Tuning a minibinder against a Geobacter elongation factor

The target is a GreA/GreB family elongation factor from Geobacter, or possibly one domain of it. The site runs from a helix carrying a nonpolar patch to a neighboring surface of loops, short helices and strand. Every structure and binding outcome here is computed, and none has been measured.

Target sequence: MKEPVNGAKHIYITEYDLIRLRDLLVVAREYLSEKGEYLDELDNELEQASIVGPEEIPSDVVTMNSTVVLKALMGEQEFIYSLVFPAEAGVEQNKVSIISPMGTSMIGCRVGDIIEWQDVAGLRRLQIIKVIYQPEAAGDYHL

The starting design is a helical minibinder of 65 residues: SEAEEEFLELGKKFAEAVKKGEDKKKARYYYEEMKKVSKKLDEPFFFSDDFQQVFGAIVKFVKSQ

Predicted complex (target, then binder):
């Protein structure tokens, strides 16, 4: 279920990620025009985002190419995923494309946040418990 | 599905045209054909690794123009 127009989360994003994501969305709209409801959510988040420098983004924010530990809200199961651009997507490598419901729910979230997305099996929720790699924190500004 | 197979086959031809440095018109032809076929694709395929990887190549091509 898509959020109302004013229901998108507020996020921090670097200018570099913002530019790349906007370019990506222009192309994505050409291929998904009749099926783009989830792209609307990402568009709205980017429109409302707080743009910060790569040296100023908090190290616990999920940025592009970040690797994140998530956990189920009930139980003890943990997952490790990287948030990637489409070319790098791969289930076997736990690489989640930004052009997916899960990837869209992850971008800009912080440690402690609960991500929520609609899967074919129903509504999914996981909590971000750690950002184990953030390119900006590592000084990898080209990623 | 037939549309999924067609899309992936076009994607292979597209990638080959871009990699070999062949006529950019050839790469653009496959790009346009993939766009036409994409209108027949279902949402689950759009989230597949196969689609995403081809789509990543398309984005790189568009940005290089």
């Amino acid at each position: 279920m898509k959020e109302p127009v004013n229901g998108a989360k507020h996020i921090y994003i670097t200018e570099y990620d913002l530019i790349r994501l906007r370019d990506l969305l222009v192309v994505a709209r050409e291929y998904l025009s009749e099926k783009g409801e989830y792209l609307d959510e990402l568009d709205n988040e980017l429109e409302q985002a707080s743009i910060v420098g790569p040296e100023e983004i908090p190290s616990d924010v999920v940025t592009m190419n970040s690797t994140v530990v998530l956990k189920a809200l009930m139980g003890e199961q943990e997952f490790i995923y990287s948030l990637v651009f489409p070319a790098e997507a791969g289930v076997e490598q736990n690489k989640v494309s930004i052009i997916s419901p899960m990837g869209t729910s992850m971008i800009g979230c912080r440690v402690g946040d609960i991500i929520e997305w609609q899967d074919v099996a129903g509504l999914r929720r996981l909590q971000i418990i750690k950002v184990i790699y953030q390119p900006e924190a590592a000084g990898d500004y080209h990623l | 599905s037939e549309a999924e197979e067609e899309f992936l086959e076009l994607g292979k031809k597209f990638a080959e045209a871009v990699k070999k440095g062949e006529d950019k018109k050839k790469a653009r032809y496959y790009y346009e054909e993939m766009k036409k076929v994409s209108k027949k694709l279902d949402e689950p395929f759009f989230f597949s690794d196969d689609f995403q990887q081809v789509f990543g190549a398309i984005v790189k091509f568009v940005k290089s123009q």

Each variant is made from the current lead, meaning the best design so far, and is compared with it. Swaps always refer to the binder.

1. The first variant pairs L41K with F47Y. Binder Leu41, in a loop, hydrogen-bonds through its backbone to target Lys35, while Phe47 rests against target Tyr38, Ser100 and Pro101. The variant is predicted to bind far worse, and no reliable pose emerges. A positive charge near the target's lysine or a hydroxyl on the packed ring could be responsible.

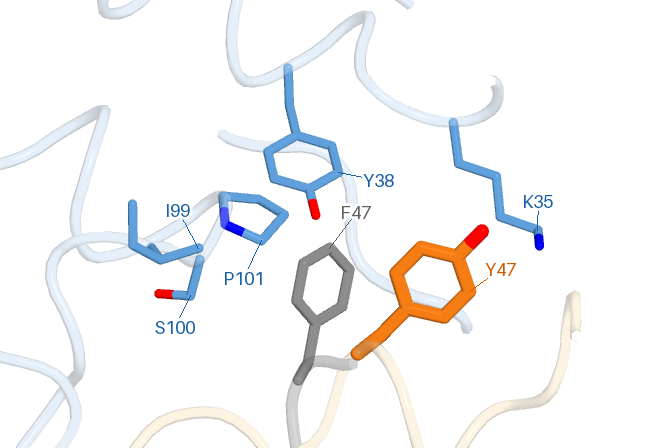
F47Y on the earlier design's pose near target Tyr38, Ser100 and Pro101, with the old side chain gray, the new one orange and target residues blue. These views use one predicted model apiece and draw its polar contacts as dashes; the text counts only contacts that most of the models share.

2. F47H changes the same ring in the binder's third helix, and E43Q replaces a glutamate that grazes target Lys35 and Tyr38. Predicted binding is much worse, again without a trustworthy pose. Histidine is smaller and more polar than phenylalanine and may pack poorly, but the lost negative charge could also matter.

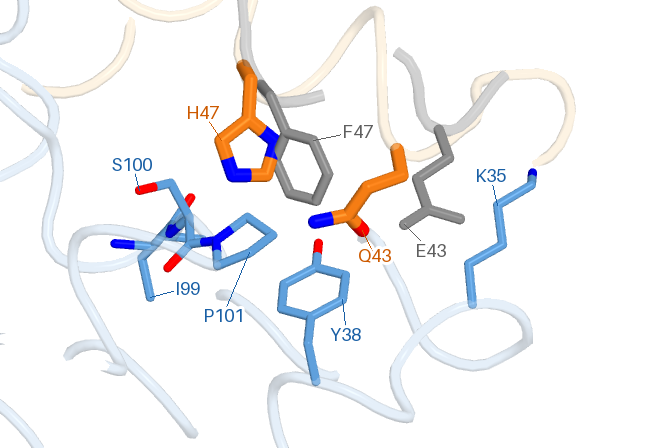
F47H and E43Q overlaid on the earlier pose, beside target Lys35, Tyr38 and Pro101.

3. I58Y acts alone, on an isoleucine in the binder's fourth helix that leans on target Tyr31. This variant is predicted to bind far worse and cannot be placed confidently. The larger ring may not fit where the compact isoleucine sits.

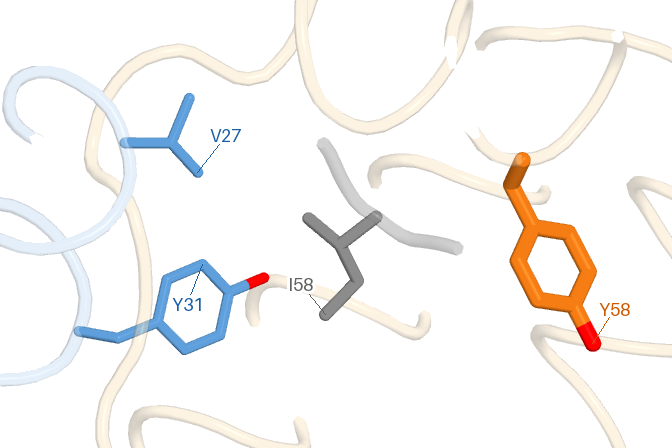
I58Y on the earlier pose, with target Val27 and Tyr31.

4. G56A adds a methyl group where the binder's fourth helix just brushes target Pro86 and Ala87. Small as the swap is, predicted binding gets far worse and the pose becomes uncertain. Alanine normally suits a helix, so glycine probably serves here by allowing a close approach.

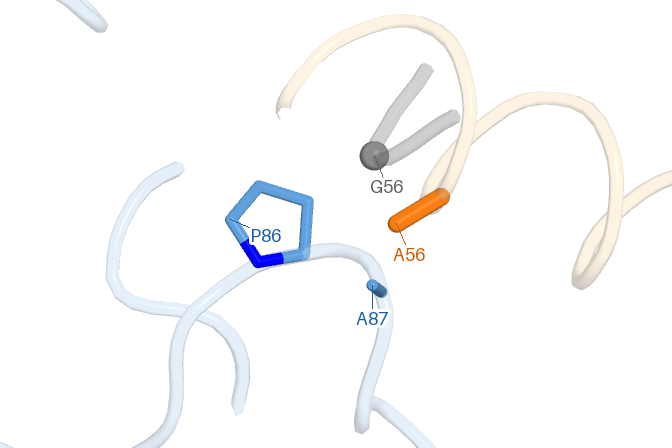
G56A laid over the earlier pose, next to target Pro86 and Ala87.

5. Next come D49Q and I58E. Binder Asp49 lies against target Gly90 and hydrogen-bonds to the backbone of Val91, while Ile58 contacts target Tyr31. The pair is predicted to bind much worse, with no dependable pose. Glutamine may overshoot the backbone contact, or glutamate may bring charge into a nonpolar spot.

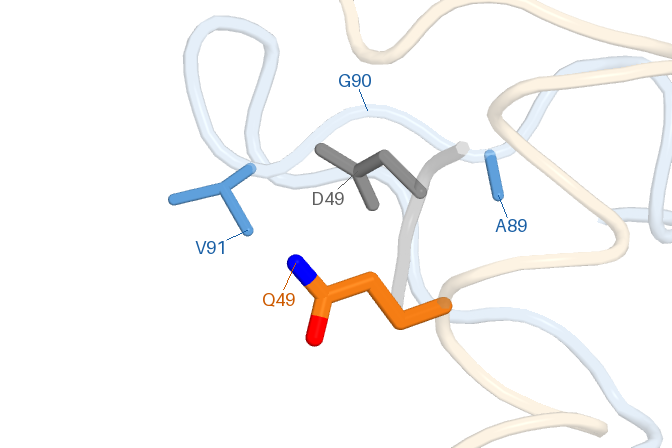
D49Q on the earlier pose, beside target Ala89, Gly90 and Val91.

6. E43K reverses a binder charge at the edge of target Lys35 and Tyr38, and I58E again replaces the isoleucine on target Tyr31. The prediction is far worse binding and no settled pose. I58E is a common suspect in this variant and the previous one, although repulsion from the target's lysine is also plausible.

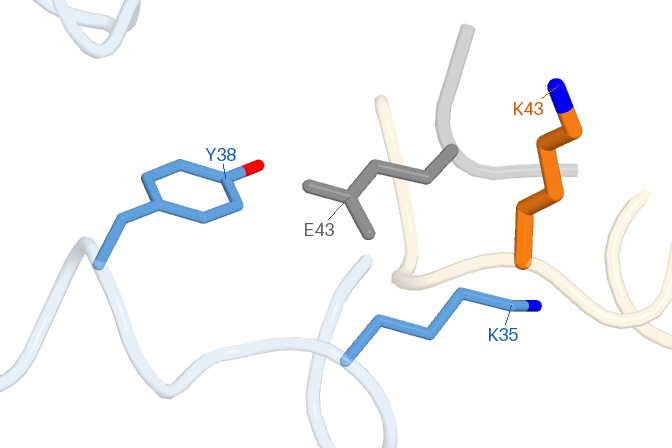
E43K overlaid on the earlier pose, near target Lys35 and Tyr38.

7. Q53T shortens the binder glutamine that hydrogen-bonds to the backbone of target Ala89. The result is predicted to bind far worse, and its placement is unreliable. Threonine is probably too short to reach, and its branched shape is less comfortable in a helix.

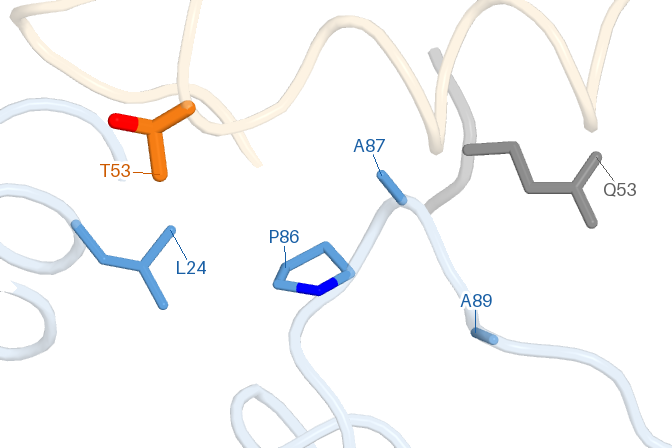
Q53T on the earlier pose, with target Pro86, Ala87 and Ala89.

8. F46V trims a ring in the binder's third helix that sits against target Leu32 and Lys35. Binding is predicted to be much worse, with no convincing pose. The starting design may depend on that ring's nonpolar surface, though there are no new contacts to check this against.

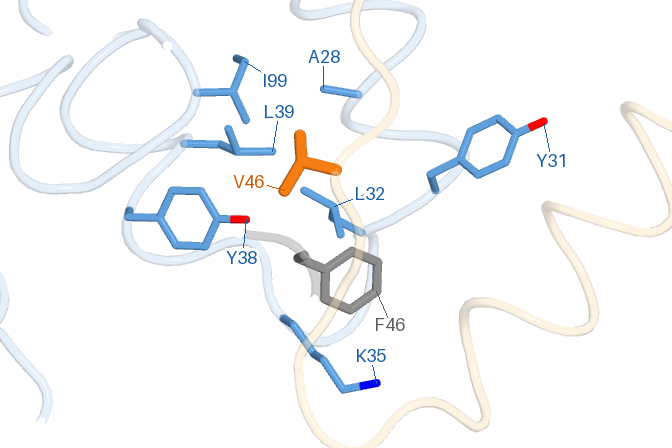
F46V laid onto the earlier pose, among target Tyr31, Leu32, Lys35 and Tyr38.

9. This variant combines Y31V and Q52I. The binder's Tyr31 hydrogen-bonds to target Glu30, packs against the target's own Tyr31 and bonds to it through the binder backbone. Binder Gln52 touches target Pro86, Ala89 and Ser97, hydrogen-bonding to Ser97 and the backbone of Ile99. The variant is predicted to bind worse. Both replacements only skim the target, and binder Phe7, Leu41 and Asp49 lose contacts too. Isoleucine cannot make glutamine's hydrogen bonds, a plausible part of the cost.

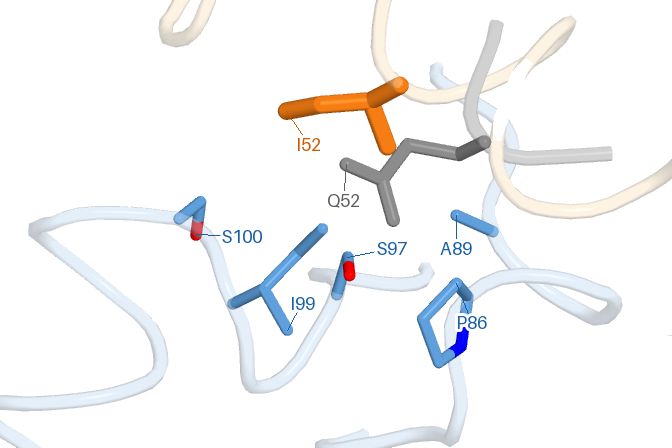
Q52I with target Pro86, Ala89, Ser97, Ile99 and Ser100.

10. K35R and Q53R introduce arginines. Binder Lys35 lies against target Glu30 and Tyr31, and Gln53 bonds to the backbone of target Ala89. This variant is predicted to bind better and becomes the current lead. Binder Arg35 packs against target Tyr31, and Arg53 keeps the Ala89 bond. Arginine's reach and flat, hydrogen-bonding tip may suit these spots, but the contacts show no obvious gain and neither swap can take sole credit.

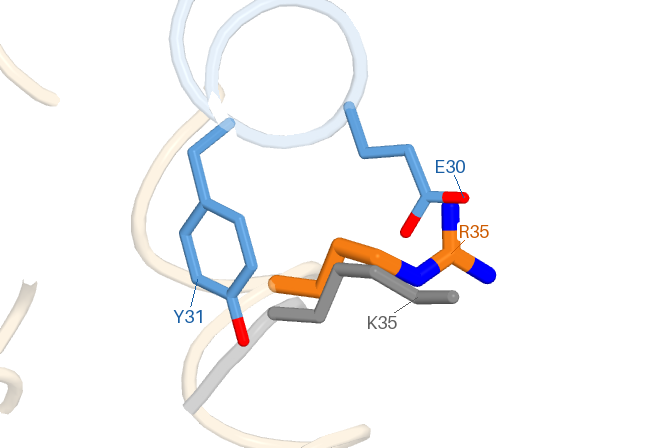
K35R beside target Glu30 and Tyr31.

11. A15N changes a residue in the binder's first helix with no steady target contact, and F46V again replaces the ring on target Leu32 and Lys35. Predicted binding is better, so both swaps carry forward. Binder Val46 retains those partners, while Asn15 stays off the target. Binder Arg35 gains a backbone hydrogen bond to target Tyr31, which Phe7 stops touching. The contrast with variant 8 suggests that valine's effect depends on the arginines or Asn15, in a way the contacts don't explain.

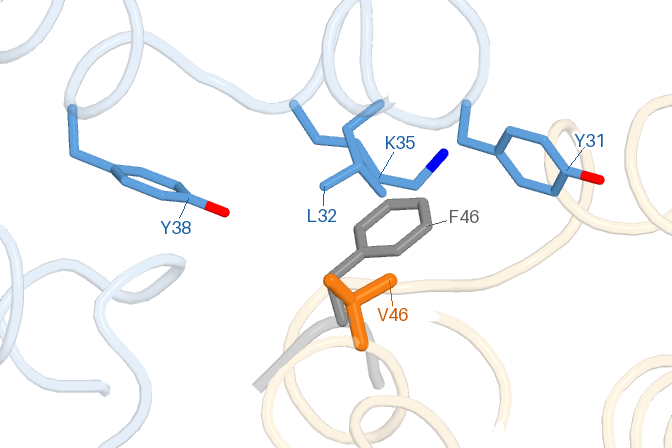
F46V with target Tyr31, Leu32, Lys35 and Tyr38.

12. Y31K replaces the tyrosine in the binder's second helix that bonds to target Glu30 and both packs against and bonds to target Tyr31. The variant is predicted to bind better and takes over as the current lead. Binder Lys31 keeps only the backbone bond to target Tyr31. Binder Glu43 now packs against target Lys35, while Arg35 loses its backbone bond. A positive charge near target Glu30 might help, but no salt bridge from Lys31 appears, so the reason is uncertain.

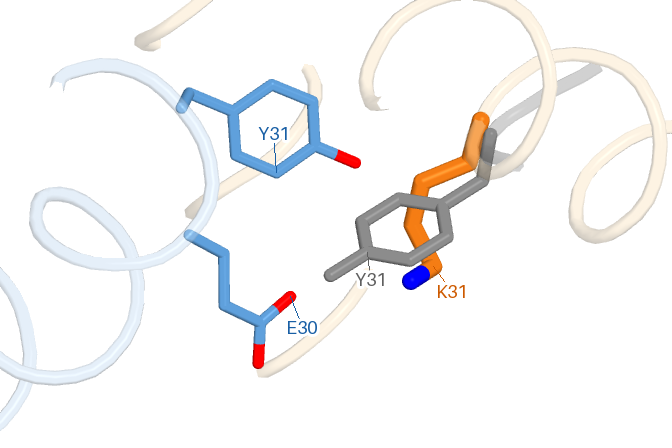
Y31K near target Glu30 and Tyr31.

13. R35K and S38A both alter the binder's second helix. In the current lead, Arg35 rests on target Glu30 and Tyr31, and Ser38 touches that tyrosine and hydrogen-bonds to its backbone. The pair is predicted to bind far worse. The restored lysine forms a salt bridge with target Glu30, but alanine cannot keep serine's bond. Binder Lys39, Glu43 and Phe47 also lose contacts with target Ser33, Lys35 and Ser100, respectively. These losses seem to outweigh the salt bridge.

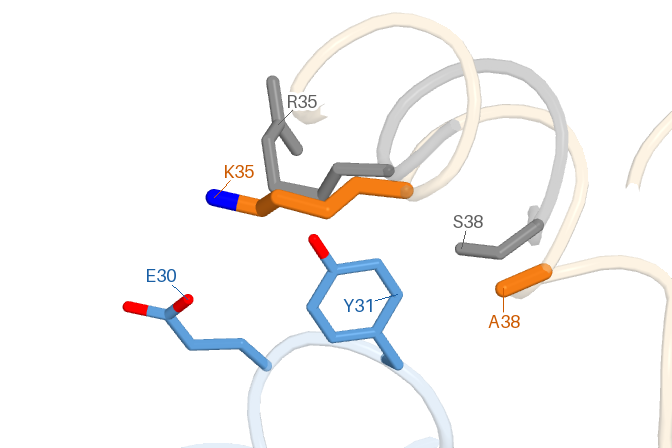
R35K and S38A against target Glu30 and Tyr31.

14. D49K reverses the charge of the binder aspartate that covers target Gly90 and Val91 and bonds to the latter's backbone. F51L shrinks a ring touching target Leu32. Predicted binding turns much worse. Binder Lys49 retains only Gly90, Leu51 has no steady contact, and Glu43 and Gln52 lose some packing. Binder Pro44 reaches target Val120 and Lys63 pairs with target Asp23, but these gains apparently fail to compensate.

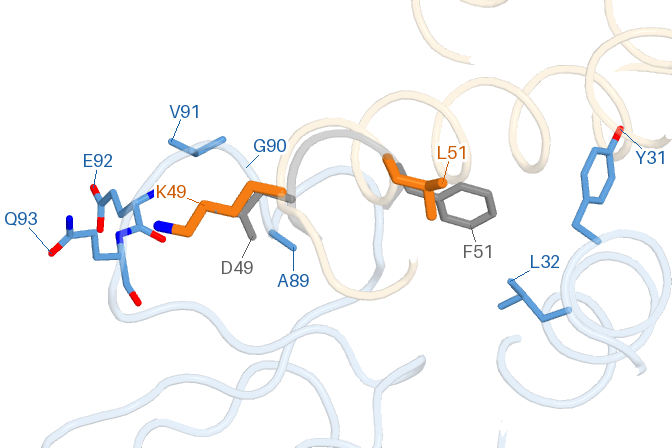
D49K and F51L with target Leu32, Gly90 and Val91.

15. K31F and R53K change the binder residues that bond to target Tyr31 and the backbone of Ala89, respectively. This variant is predicted to bind worse. Those bonds survive and Phe31 adds packing against the target's tyrosine, while binder Lys39 loses its bond to target Ser33. The result fits the preference for lysine over a ring in variant 12, though losing arginine could contribute too.

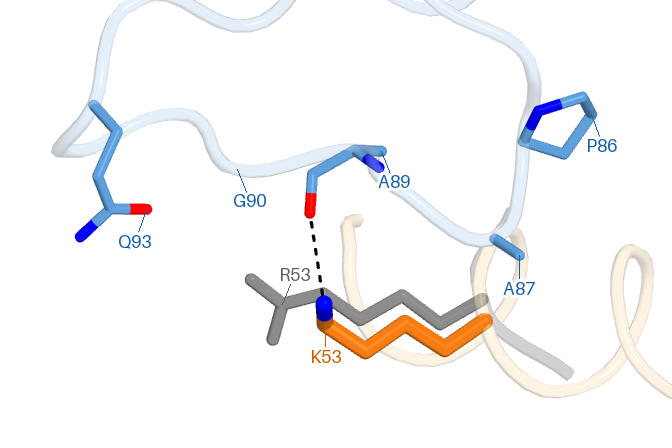
R53K near target Ala87, Ala89 and Gly90.

16. M34Y enlarges a binder residue that grazes target Tyr31, and D49L replaces the aspartate bonded to the backbone of target Val91. The prediction is far worse binding. Binder Tyr34 packs against target Tyr31 and Leu49 against Ala89 and Gly90, but the Val91 bond is gone. Binder Lys31 trades its backbone bond for packing, Ser38 loses packing, and Lys39 loses its bond to the backbone of target Glu30. Nonpolar contact seems a poor substitute for these hydrogen bonds.

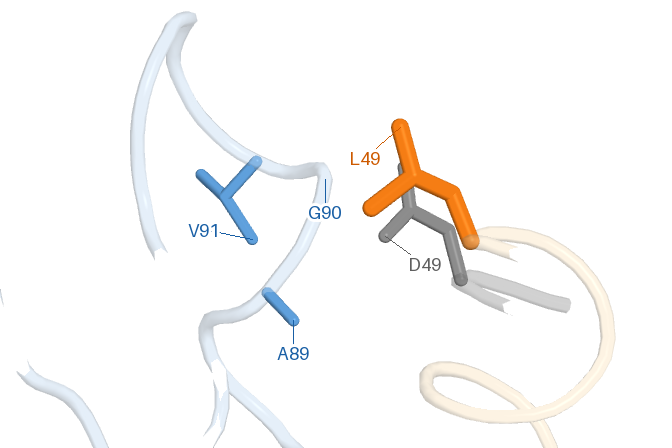
D49L beside target Ala89, Gly90 and Val91.

17. R35F replaces the binder arginine on target Glu30 and Tyr31, and F51W enlarges the ring on target Leu32. The variant is predicted to bind worse. Both keep their partners and Trp51 also reaches target Ile99, but binder Ser38 loses its hydrogen bond and packing with target Tyr31. The new rings may nudge the second helix out of position.

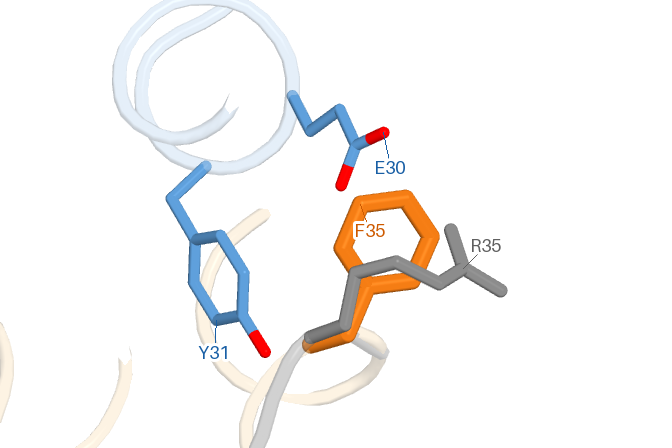
R35F against target Glu30 and Tyr31.

18. S38A on its own removes the binder hydroxyl that bonds to the backbone of target Tyr31. Binding is predicted to be worse. Alanine still packs against the tyrosine, so the missing hydrogen bond is the likely cause. The drop is smaller than in variant 13, suggesting that R35K adds a penalty there.

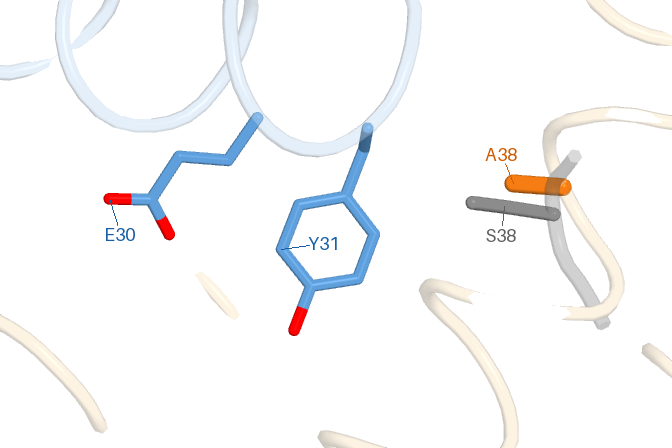
S38A next to target Glu30 and Tyr31.

19. D42E lengthens a binder loop residue that brushes target Lys35. F55N replaces a ring in the fourth helix nestled among target Leu24, Val27, Ala28, Tyr31, Leu32 and Pro86. The pair is predicted to bind far worse, and no reliable pose remains. A small polar residue in that greasy pocket is the likelier cause, although neither swap is tested alone.

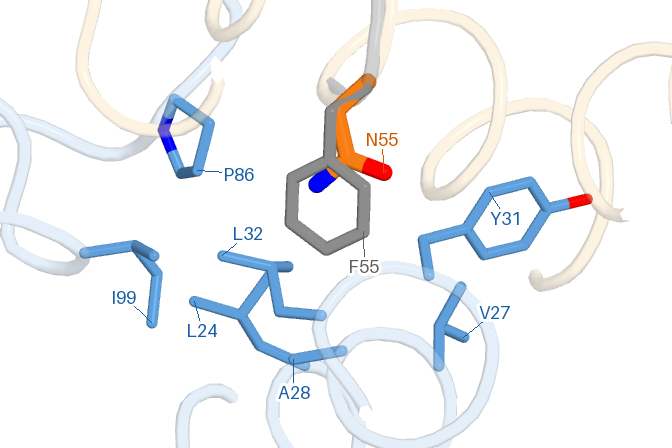
D42E and F55N are combined in this variant; F55N is shown on the earlier pose among target Leu24, Val27, Tyr31, Leu32 and Pro86.

The best design overall is variant 12, carrying A15N, Y31K, K35R, F46V and Q53R. It is predicted to bind far better than the starting design, with a confidently modelled interface.

Final sequence: SEAEEEFLELGKKFNEAVKKGEDKKKARYYKEEMRKVSKKLDEPFVFSDDFQRVFGAIVKFVKSQ

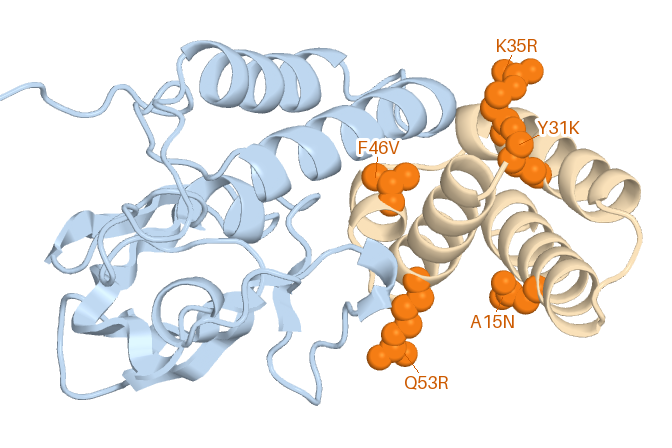
The final complex, with the target pale blue, the binder pale orange and side chains that differ from the start as orange spheres.

Against this target, the predictions favor a nonpolar center. Binder Phe55 fills the pocket between the target's helix and Pro86, with Ile58, Val59 and Val62 covering target Tyr31, Leu24 and Val27. Binder Phe47 lies on target Tyr38 and Pro101, and Phe51 and Val46 meet target Leu32, although that valine is favored only alongside other swaps. Gly56 appears to need its minimal size.

Around this center, the predictions favor polar groups that reach the target's backbone: binder Ser38 to Tyr31, Lys39 to Glu30, Asp49 to Val91, Gln52 to Ile99 and Arg53 to Ala89. Lysine at binder position 31 and arginine at 35 are preferred beside target Glu30 and Tyr31, and binder Lys60 forms a salt bridge with target Glu88.

The predictions argue against polar or charged residues in the nonpolar center, extra bulk at binder positions 56 and 58, and trading hydrogen bonds for packing. Much of this rests on paired swaps, so the clearest single-position evidence is for Lys31, Ser38, Gly56, Ile58 and a long polar side chain at binder position 53.